The target is a MalT-like TPR region domain-containing protein from Merismopedia glauca: MNGQCYALLMLGFIHLWQDDYPRAISYFQDTLSQAKLYRYKHHMAISLAQLSYIYSGTDRIDLAQKLAKQALAVARKTDNAFFQLHH

The starting design is a 90-residue minibinder: MEFFKEAVKEILREAVKNGYPEVPLVLPSEKGRPLPAKLIPIQENGKLIIKAKLENKNGKVYDFEIETSDDEDVDDGVIDRLFKLVDEVS

Folding the sequences together gives this model.
């Protein structure tokens, strides 16, 4: 288990719970980048889903849907699905 | 919302399959603020049970157990029950 990746994810949740959306987004983006580097699919899917949730509360509904579809693709456990869907 | 719920289902299915001890998420509520959740898959007597620890806006923590129709898998029924519980405590 990557403790740094998990810590970044938890920081995202803390700031989200406090309504600090800019910091929550930043931490979830950091989590996603690190999870992608180390191929931690679980953390990738969670961070994508949480980013999707944040953007669904804005006027960026298209981005929210894209992020949710990416989370779904990653969570369905095909190693190539993430790369195929983000095109 | 539909893709988000499907993503939650598949994230939880991955956790069950790979033996992750918990899945932390913040889940949207139709009736209030999104709330922190911790989903814990447990095998009990050959049955898969999803423990859901939900914290509402007042800081009260609720512990629920959601039984699955499939002893080893998470289905739409689990997700439907989860989001109903989120709405009830939020």
């Amino acid at each position: 288990m990557n403790g740094q990746c998990y810590a970044l994810l938890m920081l995202g949740f803390i700031h989200l719970w406090q309504d600090d959306y800019p910091r929550a987004i930043s931490y979830f983006q950091d989590t996603l980048s690190q999870a992608k580097l180390y191929r931690y699919k679980h953390h990738m899917a969670i961070s994508l889903a949480q980013l999707s949730y944040i953007y669904s509360g804005t006027d960026r509904i298209d981005l929210a849907q894209k992020l949710a579809k990416q989370a779904l693709a990653v969570a369905r456990k095909t190693d190539n699905a993430f790369f195929q869907l983000h095109h | 919302m539909e893709f988000f719920k499907e993503a939650v289902k598949e994230i939880l299915r991955e956790a069950v399959k790979n033996g992750y001890p918990e899945v932390p998420l913040v889940l949207p509520s139709e009736k209030g603020r999104p709330l922190p959740a911790k989903l814990i898959p447990i095998q009990e007597n050959g049955k898969l049970i999803i423990k859901a620890k939900l914290e509402n806006k007042n800081g009260k923590v609720y512990d629920f157990e959601i039984e699955t129709s499939d002893d080893e898998d998470v289905d739409d029924g689990v997700i439907d029950r989860l989001f109903k519980l989120v709405d009830e405590v939020s």

The site is formed mostly by the target's helices. In the starting model, the binder's first helix lies along target A45, I46, A49, A68, A71, L72 and A75, a largely nonpolar surface flanked by H42 and the basic K69 and R76. The binder's first strand covers target M10, F13 and L16 and makes a backbone hydrogen bond to Q50, while its second strand meets target W17, D19 and Y53. All structures and binding effects described here come from computation, not measurement. Each candidate is built on, and compared with, the best design so far, called the working design.

The first candidate carries V26I, and its predicted binding is on par with that of the starting design. In the binder's first strand, either side chain rests against target F13 and L16, and the backbone hydrogen bond to target Q50 persists. Isoleucine keeps valine's branched, nonpolar character and adds a carbon, which the site appears to accommodate. Binder F4 also picks up contact with target Y53, to no evident benefit. The starting design remains the working design.

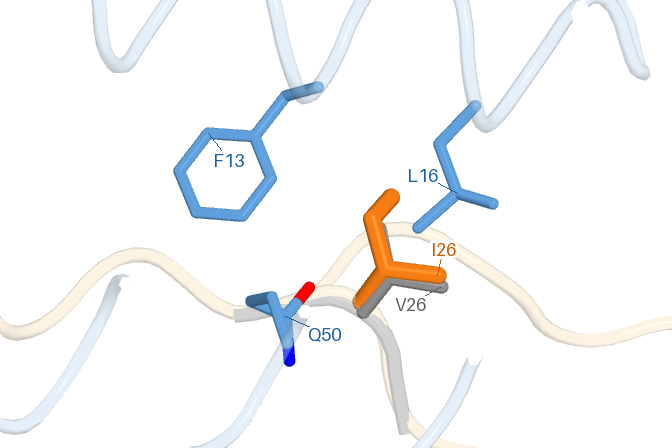
V26I beside target F13, L16 and Q50, with the old side chain in gray, the new one in orange and target residues in blue. In every panel, a dashed line is a polar contact in that particular model; the text goes by what most predictions agree on, which may be fewer bonds.

What P24Q and V26I together do to predicted binding is improve it. Glutamine at binder position 24, in the first strand, keeps proline's contacts with target M10 and F13 and adds a hydrogen bond to target Y6, which loses its bond to binder E22. Binder I26 makes the same contacts as valine. Since V26I alone changes little, the gain probably comes from glutamine, whose side chain can both lie on a nonpolar surface and offer a polar tip. Both substitutions enter the working design.

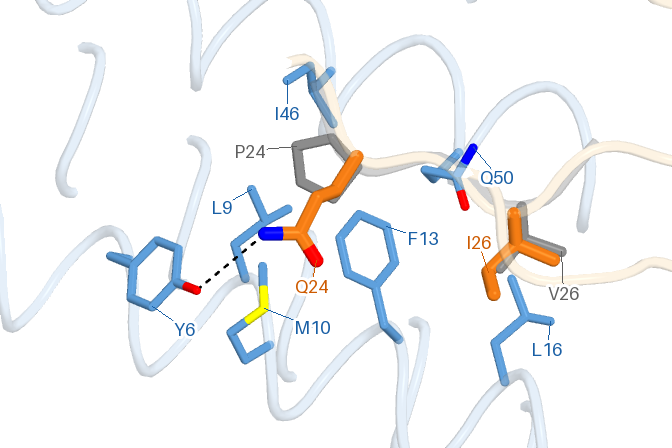
P24Q and V26I among target Y6, M10, F13, L16 and Q50.

Given E10K and L35K, predicted binding to the target drops sharply. In the working design, E10 of the binder's first helix lies against target L72 and R76 and forms a salt bridge with the latter, while L35 in the second strand has no consistent partner. The candidate cannot be placed reliably on the target, so its contacts are unknown. A positive charge facing target R76 is a plausible cause, although the two substitutions are not separated here. Neither is kept.

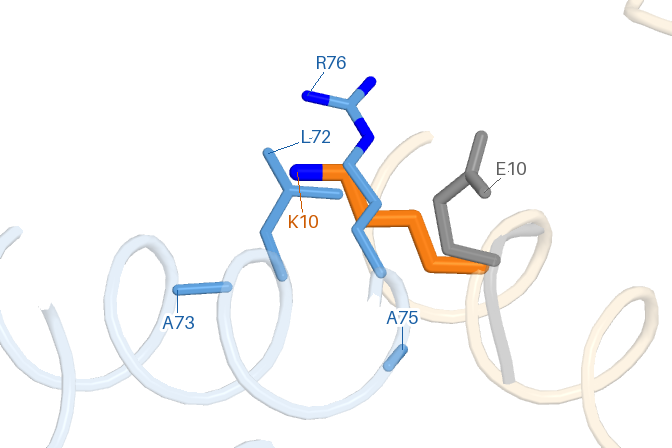
E10K laid onto the earlier design's pose, near target L72, A75 and R76.

Following I26T and R33V, the modelled complex shows greatly impaired binding. Threonine at binder position 26 retains target L16 and the backbone bond to Q50, and it hydrogen-bonds to target W17, but it gives up F13. In the second strand, valine cannot replace binder R33's salt bridge to target D19 or its hydrogen bond to the backbone of W17. The lost nonpolar packing, the lost polar links or both could be responsible. The working design is unchanged.

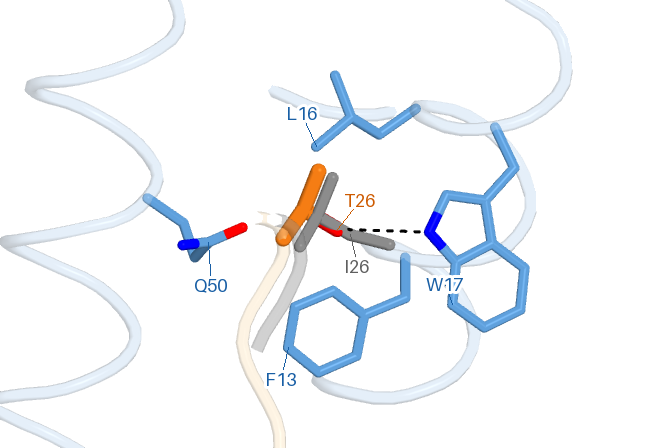
I26T with target F13, L16, W17 and Q50.

The next candidate carries K17R, and its predicted binding is stronger than that of the working design. The lysine, in the binder's first helix, has no lasting contact, whereas arginine hydrogen-bonds to the backbone of target A75. It also brings its charge near the similarly charged target K41, and binder Q24 loses its bond to target Y6. These mixed changes do not clearly explain the gain. K17R is carried forward.

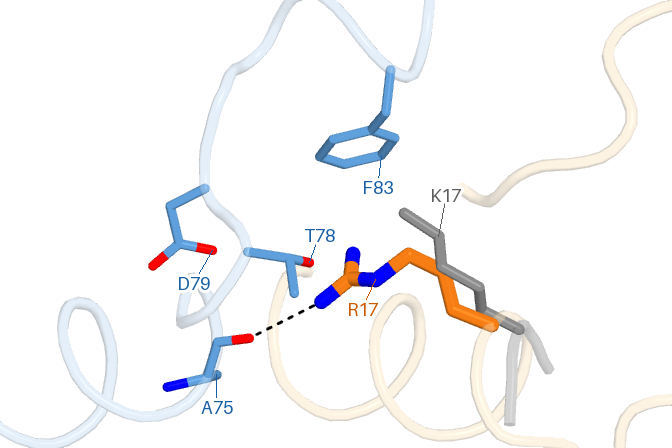
K17R near target A75, T78, D79 and F83.

The computed effect of P34K is to improve binding. Proline at this position in the binder's second strand touches only target Y53. Lysine extends across target L16, W17 and Y53 and forms a salt bridge with D19, which binder R33 gives up. Because the salt bridge merely changes hands, the likelier benefit is the fit of lysine's long hydrocarbon stem against those nonpolar and aromatic side chains. P34K joins the working design.

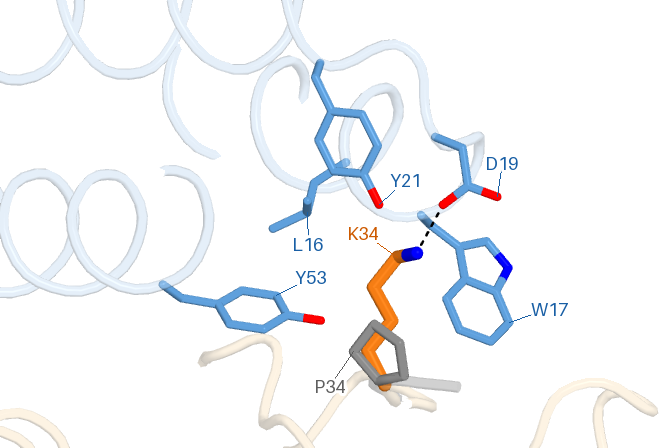
P34K among target L16, W17, D19, Y21 and Y53.

With Q24P and E65D, binding is predicted to drop. The restored proline still contacts target M10 and F13 but cannot make the hydrogen bond to target Y6, which glutamine shows again in the current working design. Binder position 65, in the fourth strand, has no stable target contact as either acid. This points to the loss of glutamine, in agreement with the earlier gain, though E65D cannot be excluded. Both substitutions are discarded.

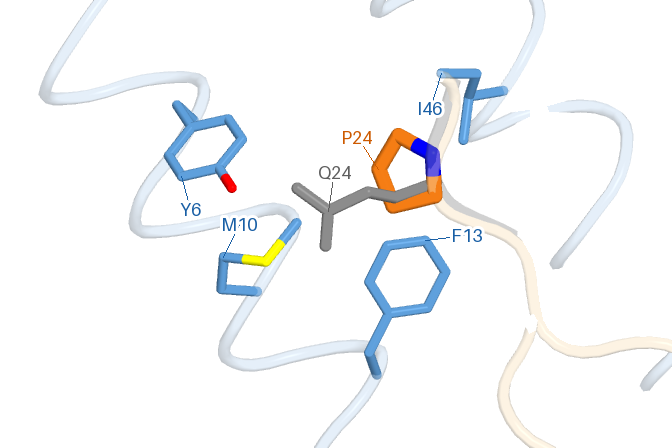
Q24P beside target Y6, M10, F13 and I46.

After K34R, the complex shows weaker predicted binding. Arginine keeps the salt bridge to target D19 and the contacts with L16 and Y53, and it even adds hydrogen bonds to target Y21 and Y53. However, it no longer lies against target W17, and in the first helix binder A7 loses target L72 while binder E14 loses target K41. The broader arginine head may seat the binder less well, so matching charge and extra hydrogen bonds need not make a better fit. Lysine stays.

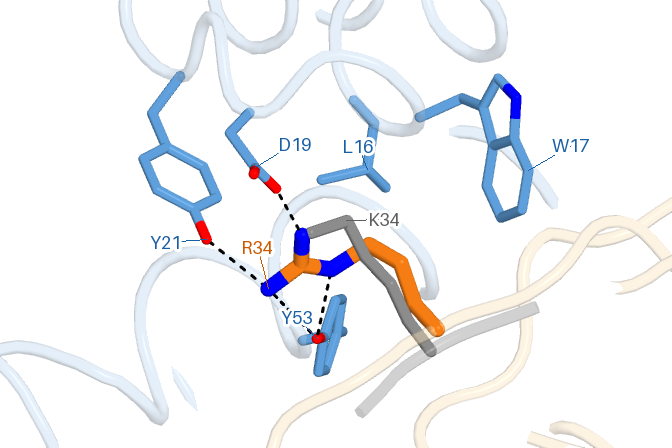
K34R among target L16, W17, D19, Y21 and Y53.

The candidate with I26K is assessed next, and its predicted binding is far weaker than that of the working design. Binder I26 sits against target F13, L16 and W17, with its backbone bonded to target Q50. No dependable arrangement of the complex emerges with lysine. The likely problem is the cost of taking a charge out of water and pressing it into a nonpolar patch. The working design keeps isoleucine.

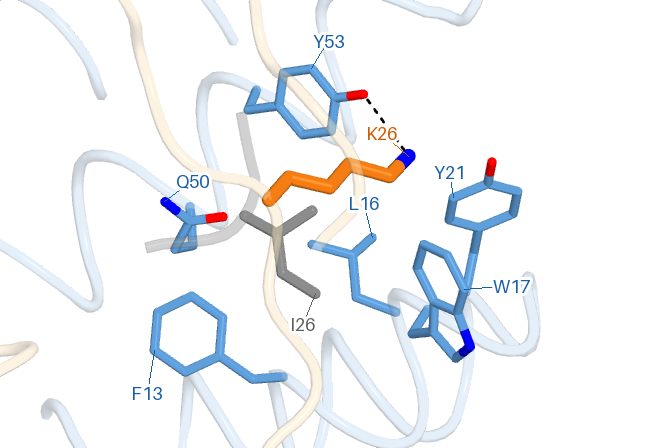
I26K with target F13, L16, W17, Y21, Q50 and Y53.

What A7G and E22F do to computed binding is reduce it severely. Binder A7 nestles against target A71 and L72, whereas binder E22, in a loop, only grazes target H42. The candidate's position on the target is too uncertain to read contacts from. Glycine removes a packing methyl group and tends to destabilize helices, and phenylalanine puts a large nonpolar ring where a charge was, so either could do the damage. Neither is adopted.

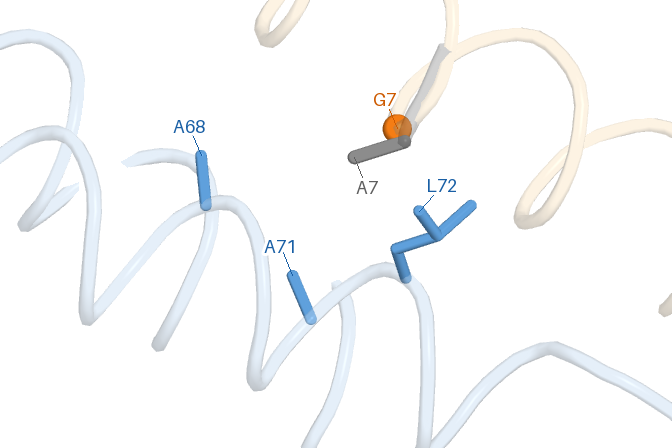
A7G laid onto the earlier design's pose, near target A68, A71 and L72.

Given R17K, predicted binding stays level. Returning to lysine removes both the hydrogen bond to the backbone of target A75 and the close approach to target K41. The earlier gain from arginine is thus not mirrored by a loss on reversal, which suggests that its value is limited or depends on the rest of the design. The working design retains R17.

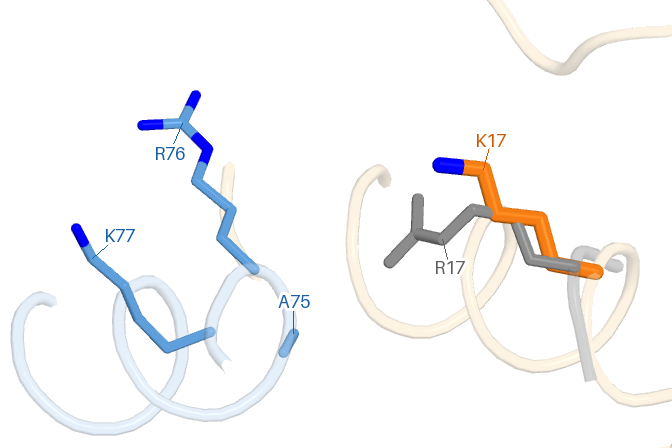
R17K near target A75, R76 and K77.

Following E10R, the modelled complex shows much poorer binding. Arginine still lies against target L72 and R76 and also reaches A75, but it sets a positive charge beside that of R76. Along the same helix, binder E6 loses its salt bridge to target R76 and binder E14 loses its hold on target H42. This single substitution supports charge repulsion as an explanation, one that also fits the earlier candidate containing E10K. Glutamate stays.

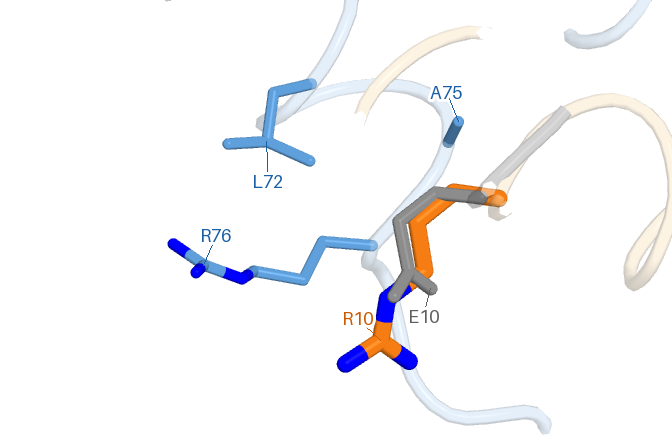
E10R beside target L72, A75 and R76.

The next candidate combines Y20I and P36A, and its binding is predicted to be stronger than that of the working design. Isoleucine in the binder's loop contacts target H42 as tyrosine does, and alanine in the second strand contacts target W17 as proline does. Elsewhere, binder K57 gains a hydrogen bond to the backbone of target W17, and binder R17 is no longer close to target K41. A small adjustment in how the binder sits may account for the gain, but neither substitution can be credited alone. Both are carried forward.

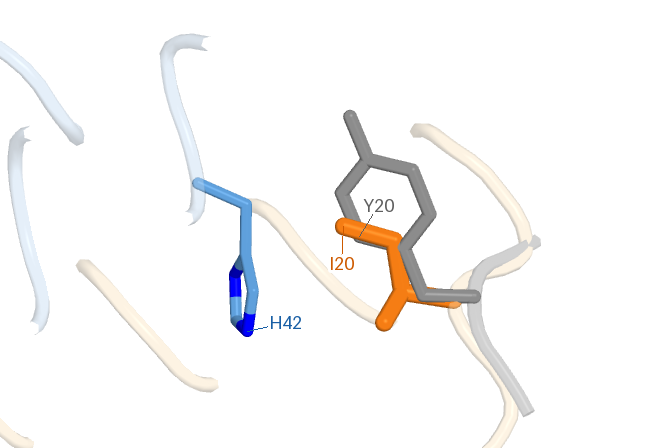
Y20I beside target H42.

What F3L does to predicted binding is essentially nothing. Near the start of the binder's first helix, leucine rests on target Q65 and K69 just as phenylalanine does, although binder A7 loses contact with target A71. An aromatic ring seems unnecessary for lying along these long polar side chains. The working design keeps F3.

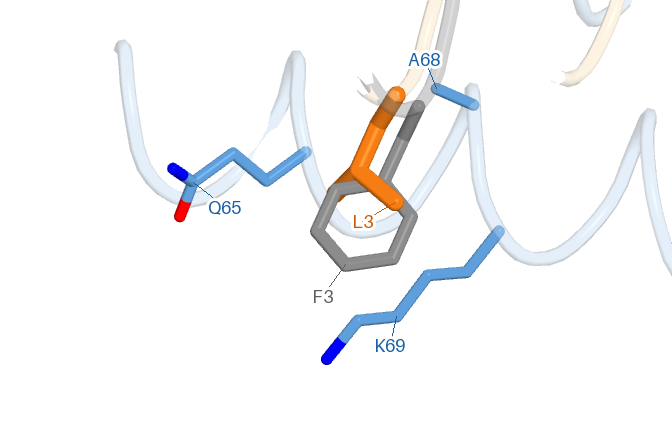
F3L with target Q65, A68 and K69.

With R17L, computed binding holds steady. Leucine cannot make arginine's side-chain hydrogen bond to the backbone of target A75 and finds no regular partner of its own. As with the return to lysine, that bond appears dispensable in this background. The substitution is not taken up.

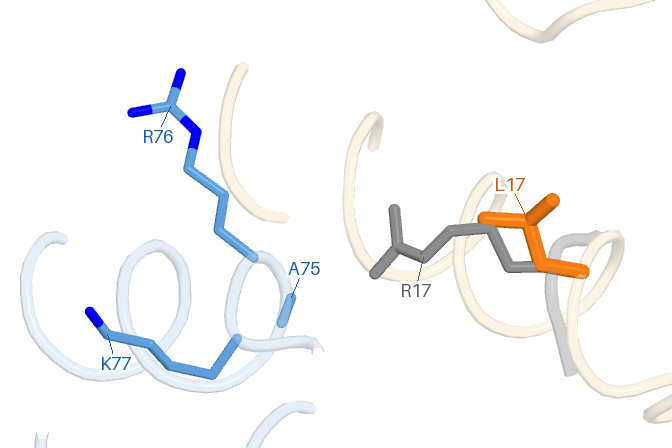
R17L near target A75, R76 and K77.

After E6K, the complex shows about the same predicted binding. Lysine in the binder's first helix preserves the contact with target L72 but loses the salt bridge to target R76. Unlike arginine at binder position 10, it is not modelled close to the charge of R76, which may be why this charge reversal is tolerated. Binder R17 again approaches target K41, without evident cost. E6 is retained.

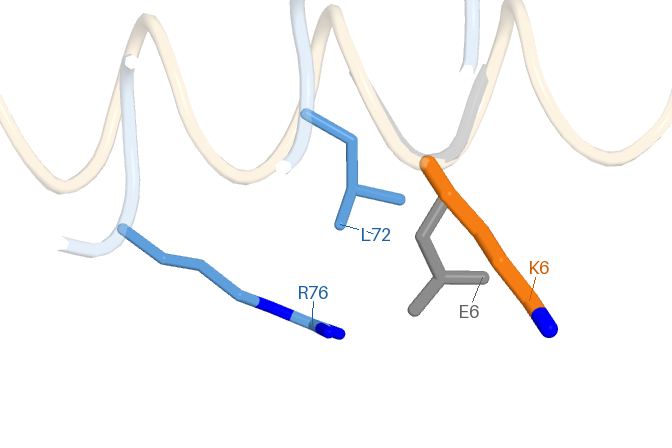
E6K beside target L72 and R76.

The candidate assessed here carries F3Y and K57Q, and its predicted binding matches that of the working design. Tyrosine keeps the contacts with target Q65 and K69. Glutamine at binder loop position 57 still leans on target W17 but loses the hydrogen bond to its backbone. Binder K34 also loses a bond to target Y21, and binder R17 nears target K41. Neither bond looks essential, unless the two substitutions offset each other. The working design stays as it is.

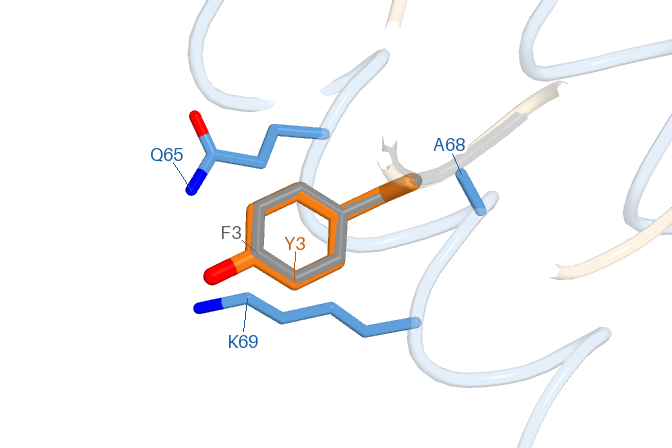
F3Y with target Q65, A68 and K69.

L35M does essentially nothing to modelled binding. Leucine and methionine at this position in the binder's second strand both just brush target W17, so little is expected from exchanging one nonpolar side chain for the other. Binder K34 gains packing against target Y21, with no clear benefit. L35M is not kept.

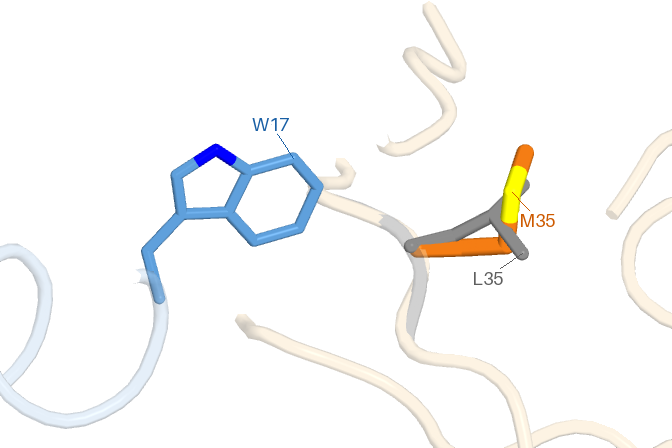
L35M beside target W17.

The best design overall carries K17R, Y20I, P24Q, V26I, P34K and P36A. It is predicted to bind far better than the starting design, and its interface is modelled with confidence.

Its sequence is: MEFFKEAVKEILREAVRNGIPEVQLILPSEKGRKLAAKLIPIQENGKLIIKAKLENKNGKVYDFEIETSDDEDVDDGVIDRLFKLVDEVS

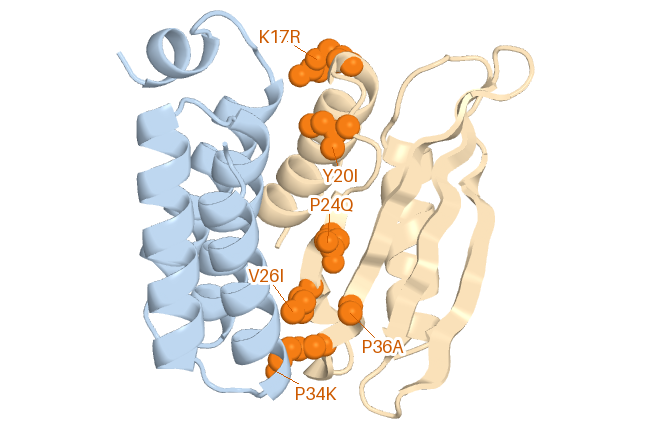
The whole final complex, with the target in pale blue, the binder in pale orange and side chains that differ from the start as orange spheres.

The predictions favor a binder whose first helix lays nonpolar side chains, here F4, A7 and I11, on the target's alanine-rich surface, with E14 meeting target H42 and an acidic residue at position 10 facing target R76. In the first strand, they favor glutamine over proline at position 24, against target M10 and F13, although its bond to target Y6 comes and goes and is absent from the final model. Binder position 26 suits valine or isoleucine, covering target F13 and L16 while the backbone bonds to Q50. At binder position 34, lysine is preferred to proline or arginine, spanning target L16, W17 and Y53 and pairing with D19. Binder I20 and A36 are favored as a pair.

Binder positions 3, 6, 17 and 35 tolerate the single substitutions tried in the later designs. The predictions argue most directly against a positive charge at binder position 10 or 26. They also strongly disfavor I26T with R33V and A7G with E22F, though the share of each substitution in those losses is unresolved.